Designing a minibinder against a DUF3168 domain-containing protein

A tryptophan lay at the heart of the binding site on the target, a DUF3168 domain-containing protein, amid strands bearing both charged and hydrophobic side chains and flanked by proline-containing loops. A 63-residue minibinder met this surface mainly through its second helix. All structures and binding effects described here were computed rather than measured.

Target sequence: MKNYRAVIRDTLKSVQSDIPYDIKMAFPESKPAGNLITFYEITNTGTELACVDVIAYQVDLWFMTLPDLLELTEKVDEALTSLGLIRQFASSDALLHDPSGYLRKSLRYGRRVDTRTNRLID

Starting binder sequence: SDAEELFQRFQAARERAKKGDPFMLQVLFSQAEFAARWGEDKGKPEFLEIAKEMRRIIAELRQ

Modelled complex:
Amino acid sequence: MKNYRAVIRDTLKSVQSDIPYDIKMAFPESKPAGNLITFYEITNTGTELACVDVIAYQVDLWFMTLPDLLELTEKVDEALTSLGLIRQFASSDALLHDPSGYLRKSLRYGRRVDTRTNRLID
Amino acid sequence: SDAEELFQRFQAARERAKKGDPFMLQVLFSQAEFAARWGEDKGKPEFLEIAKEMRRIIAELRQ
């Protein structure tokens, strides 16, 4: 079983942007000091087919301005879909002027995996 | 269990949101979305029931 948590983290680190952000694999326990991207494994399990697994990840973007959120959402989406993952969900509920001072965008990415080759498949 | 661990994290975030931390309210929404998708992907109704309870709690906190 391939460790896609490390692949996701490395991909998020490779995004080219002048906007700084931290990356964590956990729900925030308190307000962060700056921009933050978090991600969580929804599933990485077998199927009824012996050589096929399903993987899925939720990615949250926690940014303090709308332009920064929009830029990082686009770049993160391009990077993750370039891996061969499919965007399965994108929230539309980023609240402008939230009292927290943060805008949140939640995305879900997943696909099937051929476990013999570790290739992403339909 | 994974469902119990998620709910424990949710309850910790809930306590902070009760103290007037609006950022933790956004974390509760993210956790509820995760629980709902976890239930659908794993086919386990207890995750879906947890997600329903999470959303009900969030609605009460926004009152």
């Amino acid at each position: 079983m391939k460790n896609y948590r490390a692949v996701i983290r490395d991909t998020l680190k490779s995004v080219q942007s002048d906007i700084p952000y931290d990356i964590k694999m956990a729900f925030p326990e308190s307000k962060p000091a700056g921009n933050l991207i978090t991600f969580y494994e929804i599933t990485n399990t077998g199927t009824e087919l012996a050589c096929v697994d399903v993987i899925a990840y939720q990615v949250d973007l926690w940014f303090m301005t709308l332009p920064d959120l929009l830029e990082l959402t686009e770049k993160v989406d391009e990077a993750l879909t370039s891996l061969g993952l499919i965007r399965q969900f994108a929230s539309s509920d980023a609240l402008l002027h939230d009292p927290s001072g943060y805008l949140r965008k939640s995305l879900r990415y997943g696909r099937r995996v051929d476990t013999r080759t570790n290739r992403l498949i339909d | 269990s994974d469902a119990e661990e998620l709910f424990q994290r949710f309850q910790a975030a809930r306590e902070r949101a009760k103290k007037g931390d609006p950022f933790m309210l956004q974390v509760l929404f993210s956790q509820a979305e995760f629980a709902a998708r976890w239930g659908e992907d794993k086919g386990k109704p207890e995750f879906l029931e947890i997600a329903k309870e999470m959303r009900r709690i969030i609605a009460e906190l926004r009152q």

Each candidate carried replacements in the binder and was compared with the running best, initially the starting design.

1. Next to the running best, the R16W variant was predicted to bind worse. In the first helix, R16 had rested against target E29 and hydrogen-bonded to its backbone. The variant could not be placed reliably on the target, but a flexible, positive arginine plausibly suited this acidic loop residue better than a bulky ring.

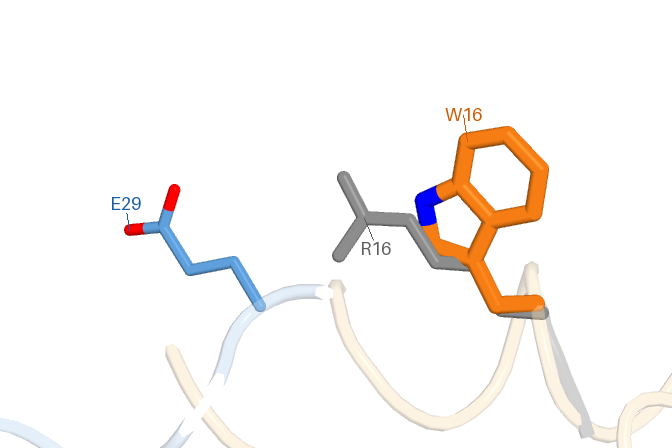
R16W is shown beside target E29, with the old side chain gray, the new one orange and the target blue. Each close-up shows one of several predicted models, with close polar atoms joined by dashes; some don't hold up in repeat predictions, and the text doesn't count them.

2. E33R pushed predicted binding downward. Binder E33 had touched target F89, formed a salt bridge with R104 and hydrogen-bonded to S106. No dependable model of the new complex emerged, though a positive charge facing target R104 probably caused repulsion.

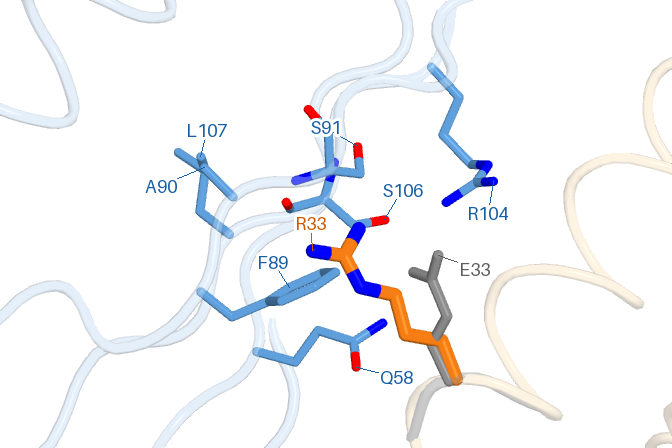
E33R is overlaid on the earlier pose near target F89, R104 and S106.

3. The predicted effect of F23D was much weaker binding. Binder F23 had nestled among target P28, S30, K31, P32, W62, S100 and Y102, a pocket built from two loops and the tryptophan. The variant's position was uncertain, but aspartate would presumably leave the pocket underfilled and bury a charge.

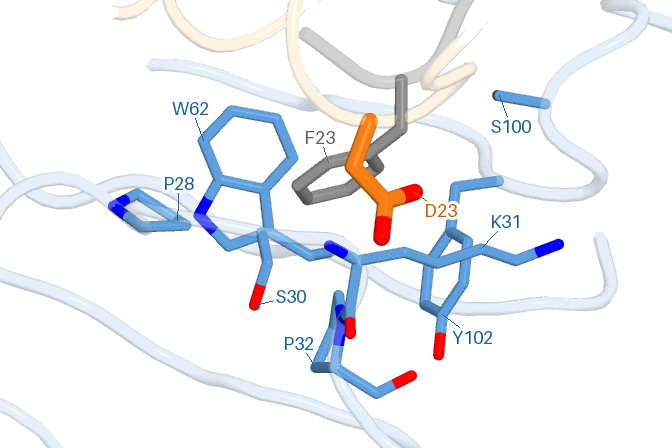
F23D is overlaid on the earlier pose near target P28, P32 and W62.

4. Compared with the running best, the F23I variant was predicted to bind far worse. It gave no trustworthy bound arrangement. Isoleucine is hydrophobic, so the loss suggested that the target's prolines, W62 and Y102 preferred a flat ring to a shorter, branched side chain.

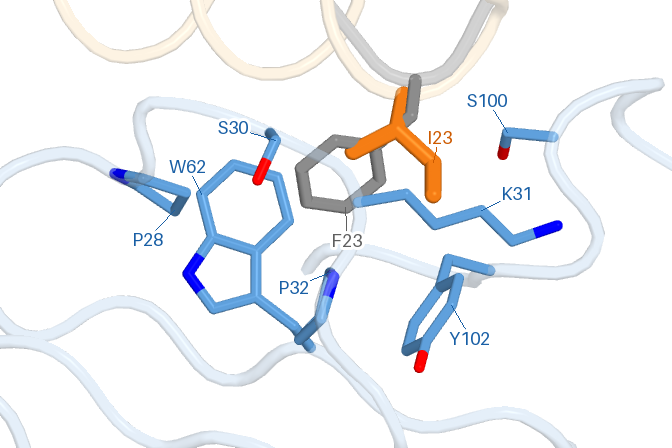
F23I is superimposed on the earlier pose beside target P32, W62 and Y102.

5. D41F moved computed binding upward. Binder D41 had only grazed target I42, T43, A56 and R108, whereas F41 packed against I42, T43, V54 and A56. The ring probably helped by covering a largely nonpolar strand surface that offered little to a carboxylate. Elsewhere, binder Q26 gained contact with target R104. D41F was carried forward.

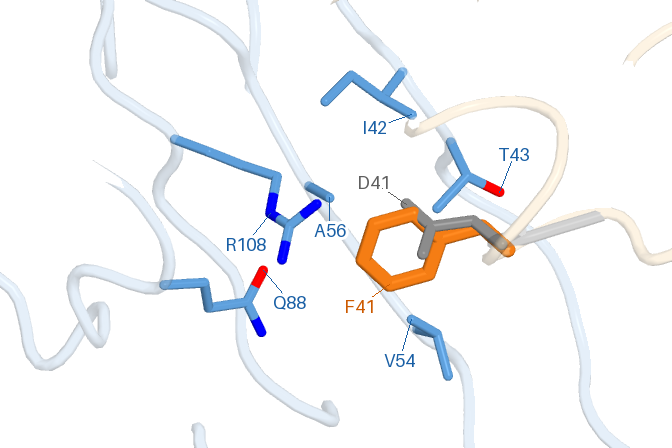
D41F is shown with target I42, T43, V54 and A56.

6. The expected effect of R37S was stronger binding. Binder R37 had leaned on target I42 and R108, bringing two positive charges together. S37 kept the I42 contact and hydrogen-bonded to R108, apparently exchanging repulsion for a favorable polar interaction. Although binder M24 lost contact with target S30, R37S joined D41F in the running best.

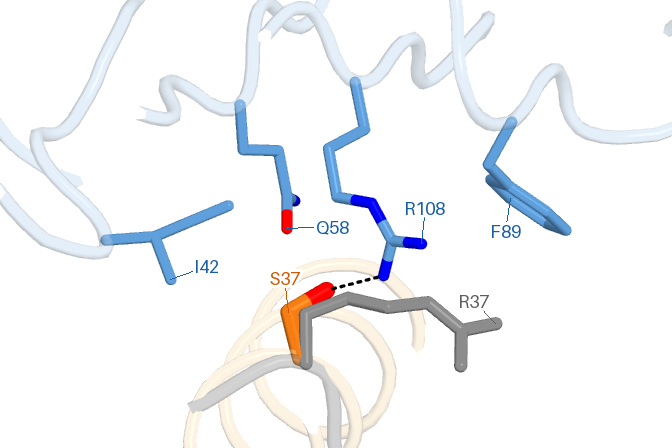
R37S is shown with target I42 and R108.

7. Against the updated running best, the F23H variant was predicted to bind far worse. Its contacts could not be assigned with confidence. Histidine retains a flat ring, but is smaller and more polar than phenylalanine, and probably made a poor partner for target P28, P32 and W62.

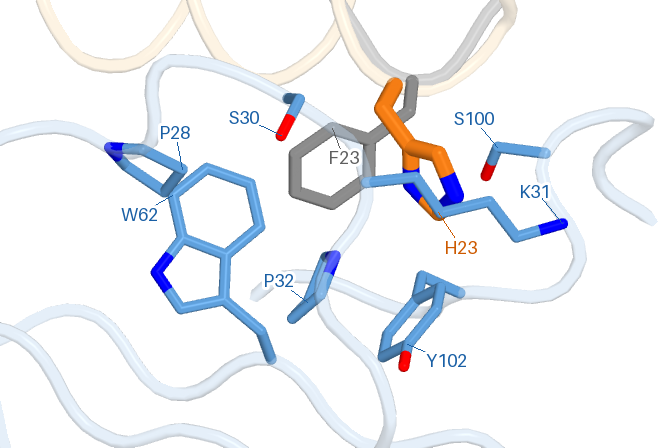
F23H is overlaid on the earlier pose among target P28, P32, W62 and Y102.

8. F23I, now combined with D41F and R37S, drove predicted binding sharply downward. Again no reliable complex emerged. The gains farther along the helix evidently could not compensate for removing the phenylalanine from its pocket.

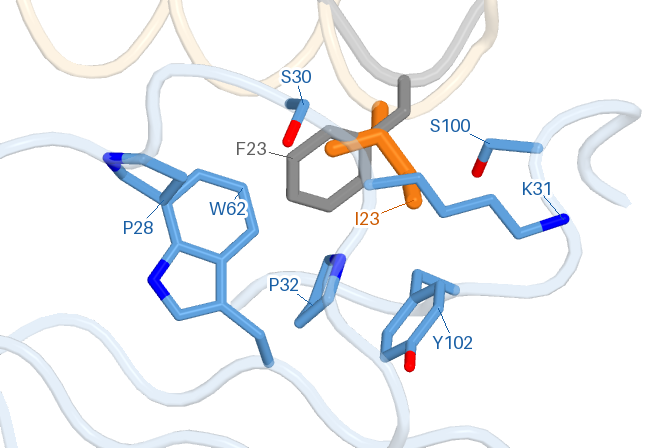
F23I is laid onto the earlier pose near target P28, W62 and Y102.

9. The computed result of P22F was much weaker binding. Binder P22 had fitted against target P99 and S100, and the variant could not be positioned convincingly. A large ring may have crowded this loop, or the binder may have needed proline's rigidity near the start of its second helix.

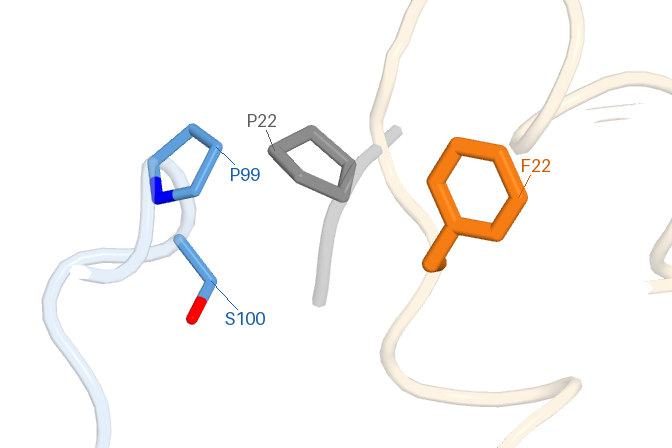
P22F is overlaid on the earlier pose beside target P99 and S100.

10. Next to the running best, the candidate carrying F29V and W38M was predicted to bind far better. Binder F29 had scarcely reached target R104, whereas V29 packed against it. Binder M38 preserved the packing on target I42 but gave up tryptophan's hydrogen bond to that residue's backbone. Binder S30 also switched a hydrogen bond from target Q58 to R104. The smaller side chains may have let the helix settle more comfortably, but neither could be credited alone. Both were carried forward.

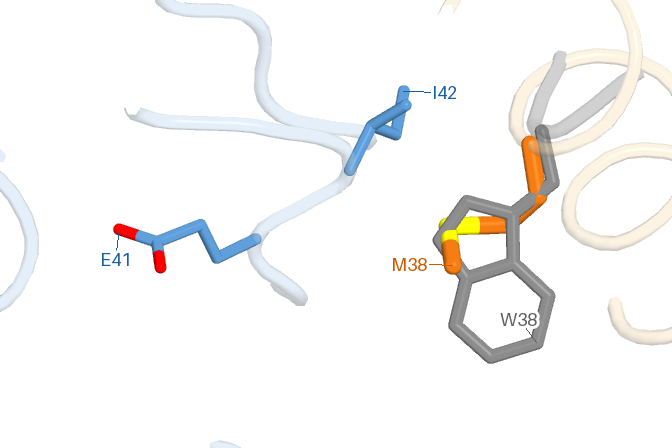
W38M is shown with target E41 and I42.

11. Together, P22T and Q26E pushed computed binding steeply downward. Binder P22 had contacted target P99 and S100, while Q26 had lain against target R104 and hydrogen-bonded to D98, S100 and the backbone of Y102. Threonine lacks proline's constraint, and glutamate would replace a hydrogen-bond donor with a negative charge near D98. With two replacements and no reliable structure, the cause remained unresolved.

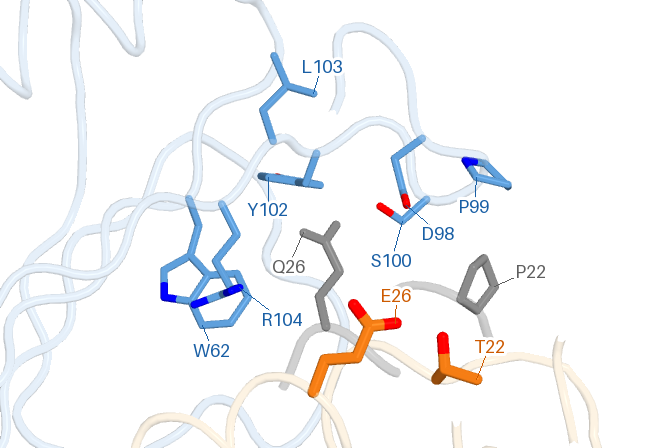
P22T and Q26E are overlaid on the earlier pose near target D98, P99, S100 and Y102.

12. The expected effect of S30H with S37H was much weaker binding. Binder H30 retained serine's contacts with target F27, W62, D60 and R104 and added a hydrogen bond to Y40, but its backbone no longer bonded to Q58. Binder H37 kept the hydrogen bond to target R108 and packed there instead of on I42. Binder L6 and Q26 gained contacts with target F27 and W62, respectively, yet Q26 and V29 lost their packing on target R104, as did E33 on F89. The larger rings may have shifted the helix, though their effects could not be separated.

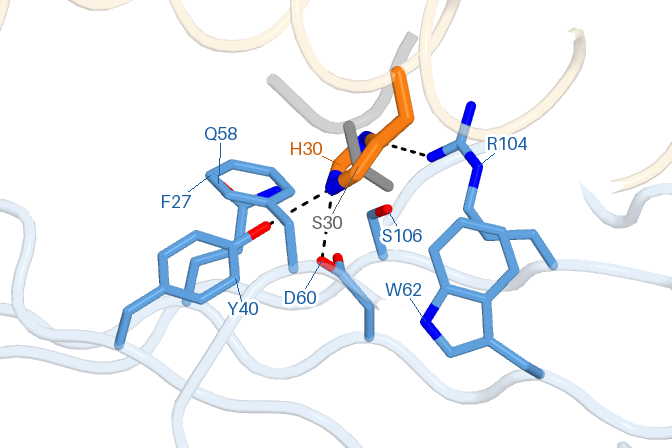
S30H is shown with target Y40, Q58, D60, W62 and R104.

13. Relative to the running best, the S37L variant was predicted to bind worse. Leucine touched target I42 and R108 but could not reproduce serine's hydrogen bond to R108. Target R104 also lost packing from binder Q26 and V29, and binder S30 moved a hydrogen bond from R104 to Q58. A small polar side chain seemed the better fit at position 37.

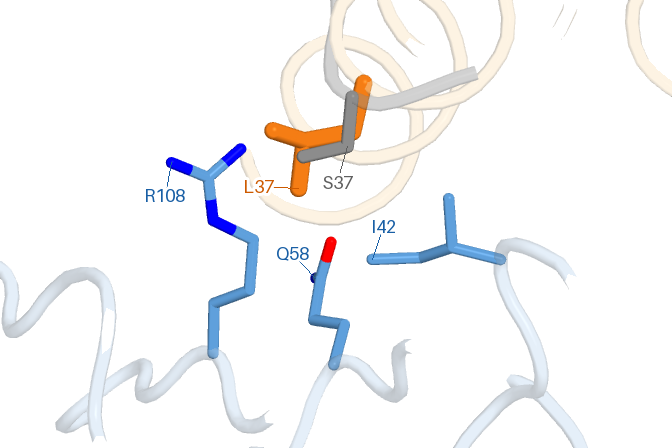
S37L is shown with target I42, Q58 and R108.

14. M38E sent predicted binding sharply downward. Both side chains rested on target I42, so the contacts did not explain the loss. One possibility was the cost of drawing a carboxylate out of water and against a hydrophobic residue.

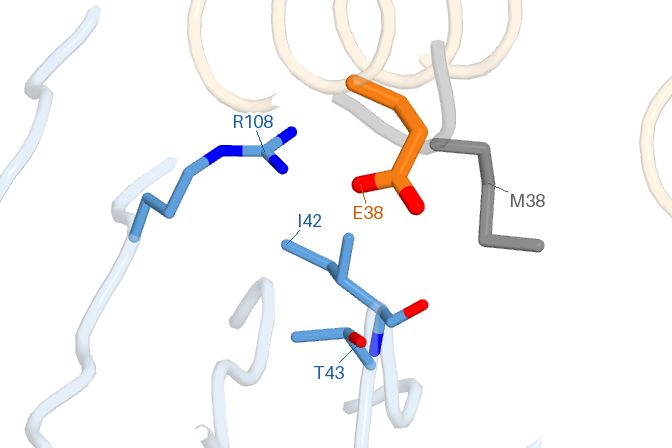
M38E is shown with target I42, T43 and R108.

15. The modelled effect of F23W was weaker binding. Tryptophan reached the same pocket residues as phenylalanine and added a hydrogen bond to the backbone of target S30. New hydrogen bonds also formed elsewhere, but binder M24, Q26 and V27 lost packing on target E29, R104 and P28, respectively. The pocket appeared to admit the larger ring at the expense of the surrounding fit.

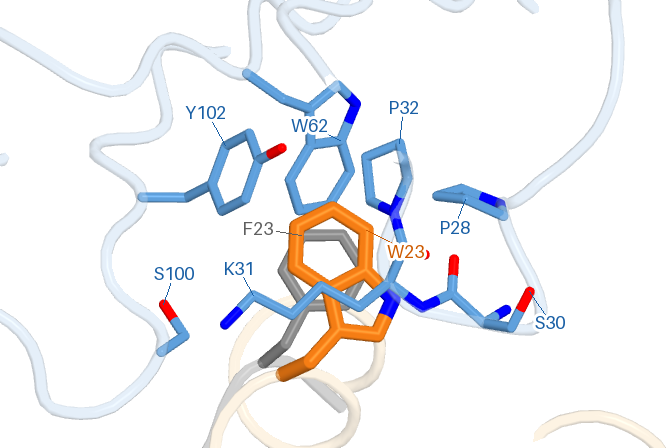
F23W is shown with target P28, S30, W62 and Y102.

16. Next to the running best, the E33V variant was predicted to bind about equally well. Valine gave up the salt bridge to target R104 and the hydrogen bond to S106, but kept contact with F89 and added Q58. Binder S30 moved a hydrogen bond from target R104 to Q58. Packing may have offset the lost polar interactions, suggesting that E33R had suffered from arginine's charge or bulk more than from the missing salt bridge. E33 was retained.

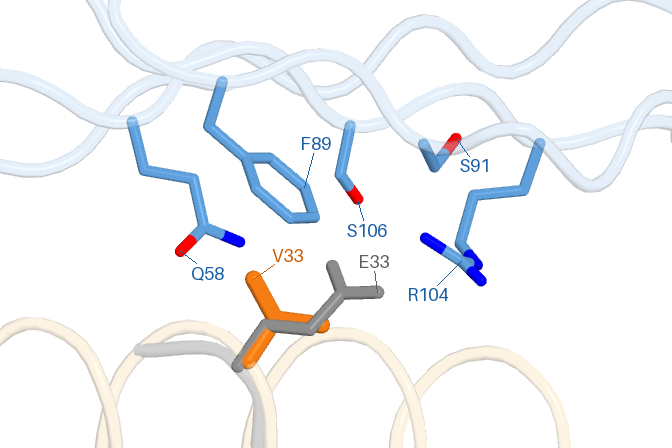
E33V is shown with target Q58, F89, R104 and S106.

The best design overall was candidate 10, which carried F29V, R37S, W38M and D41F. It was predicted to bind far better than the starting design, with a confidently modelled interface.

Final binder sequence: SDAEELFQRFQAARERAKKGDPFMLQVLVSQAEFAASMGEFKGKPEFLEIAKEMRRIIAELRQ

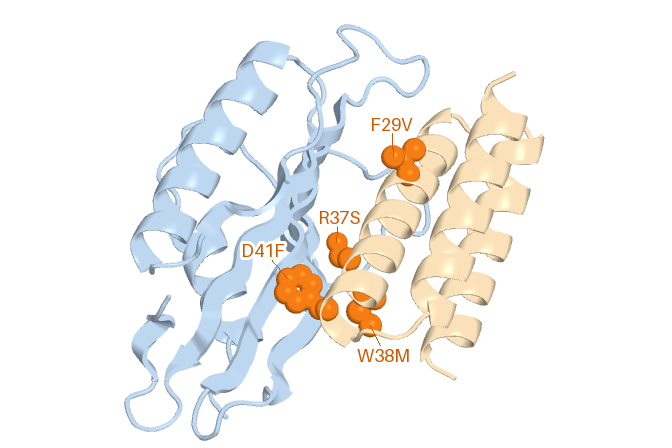
The whole final complex shows the target in pale blue and the binder in pale orange, with the side chains from F29V, R37S, W38M and D41F as orange spheres.

The predictions favored a binder helix held by two phenylalanines, F23 in the pocket beside target W62 and F41 on the patch around target I42, V54 and A56. Between them, they favored a small, neutral hydrogen-bonding residue at 37 and the pairing of V29 with M38, while position 33 accepted glutamate or valine. Binder R16 was preferred to tryptophan, and P22 to phenylalanine. Binder Q26 and S30 supplied central hydrogen bonds but were changed only alongside other residues. Binder F34, which lay across the strands, and E40, which formed a salt bridge with target R108, were never varied. The predictions argued against arginine facing target R104 or R108, acidic residues at binder positions 38 and 41, and any of the smaller, more polar or bulkier substitutes tried for F23.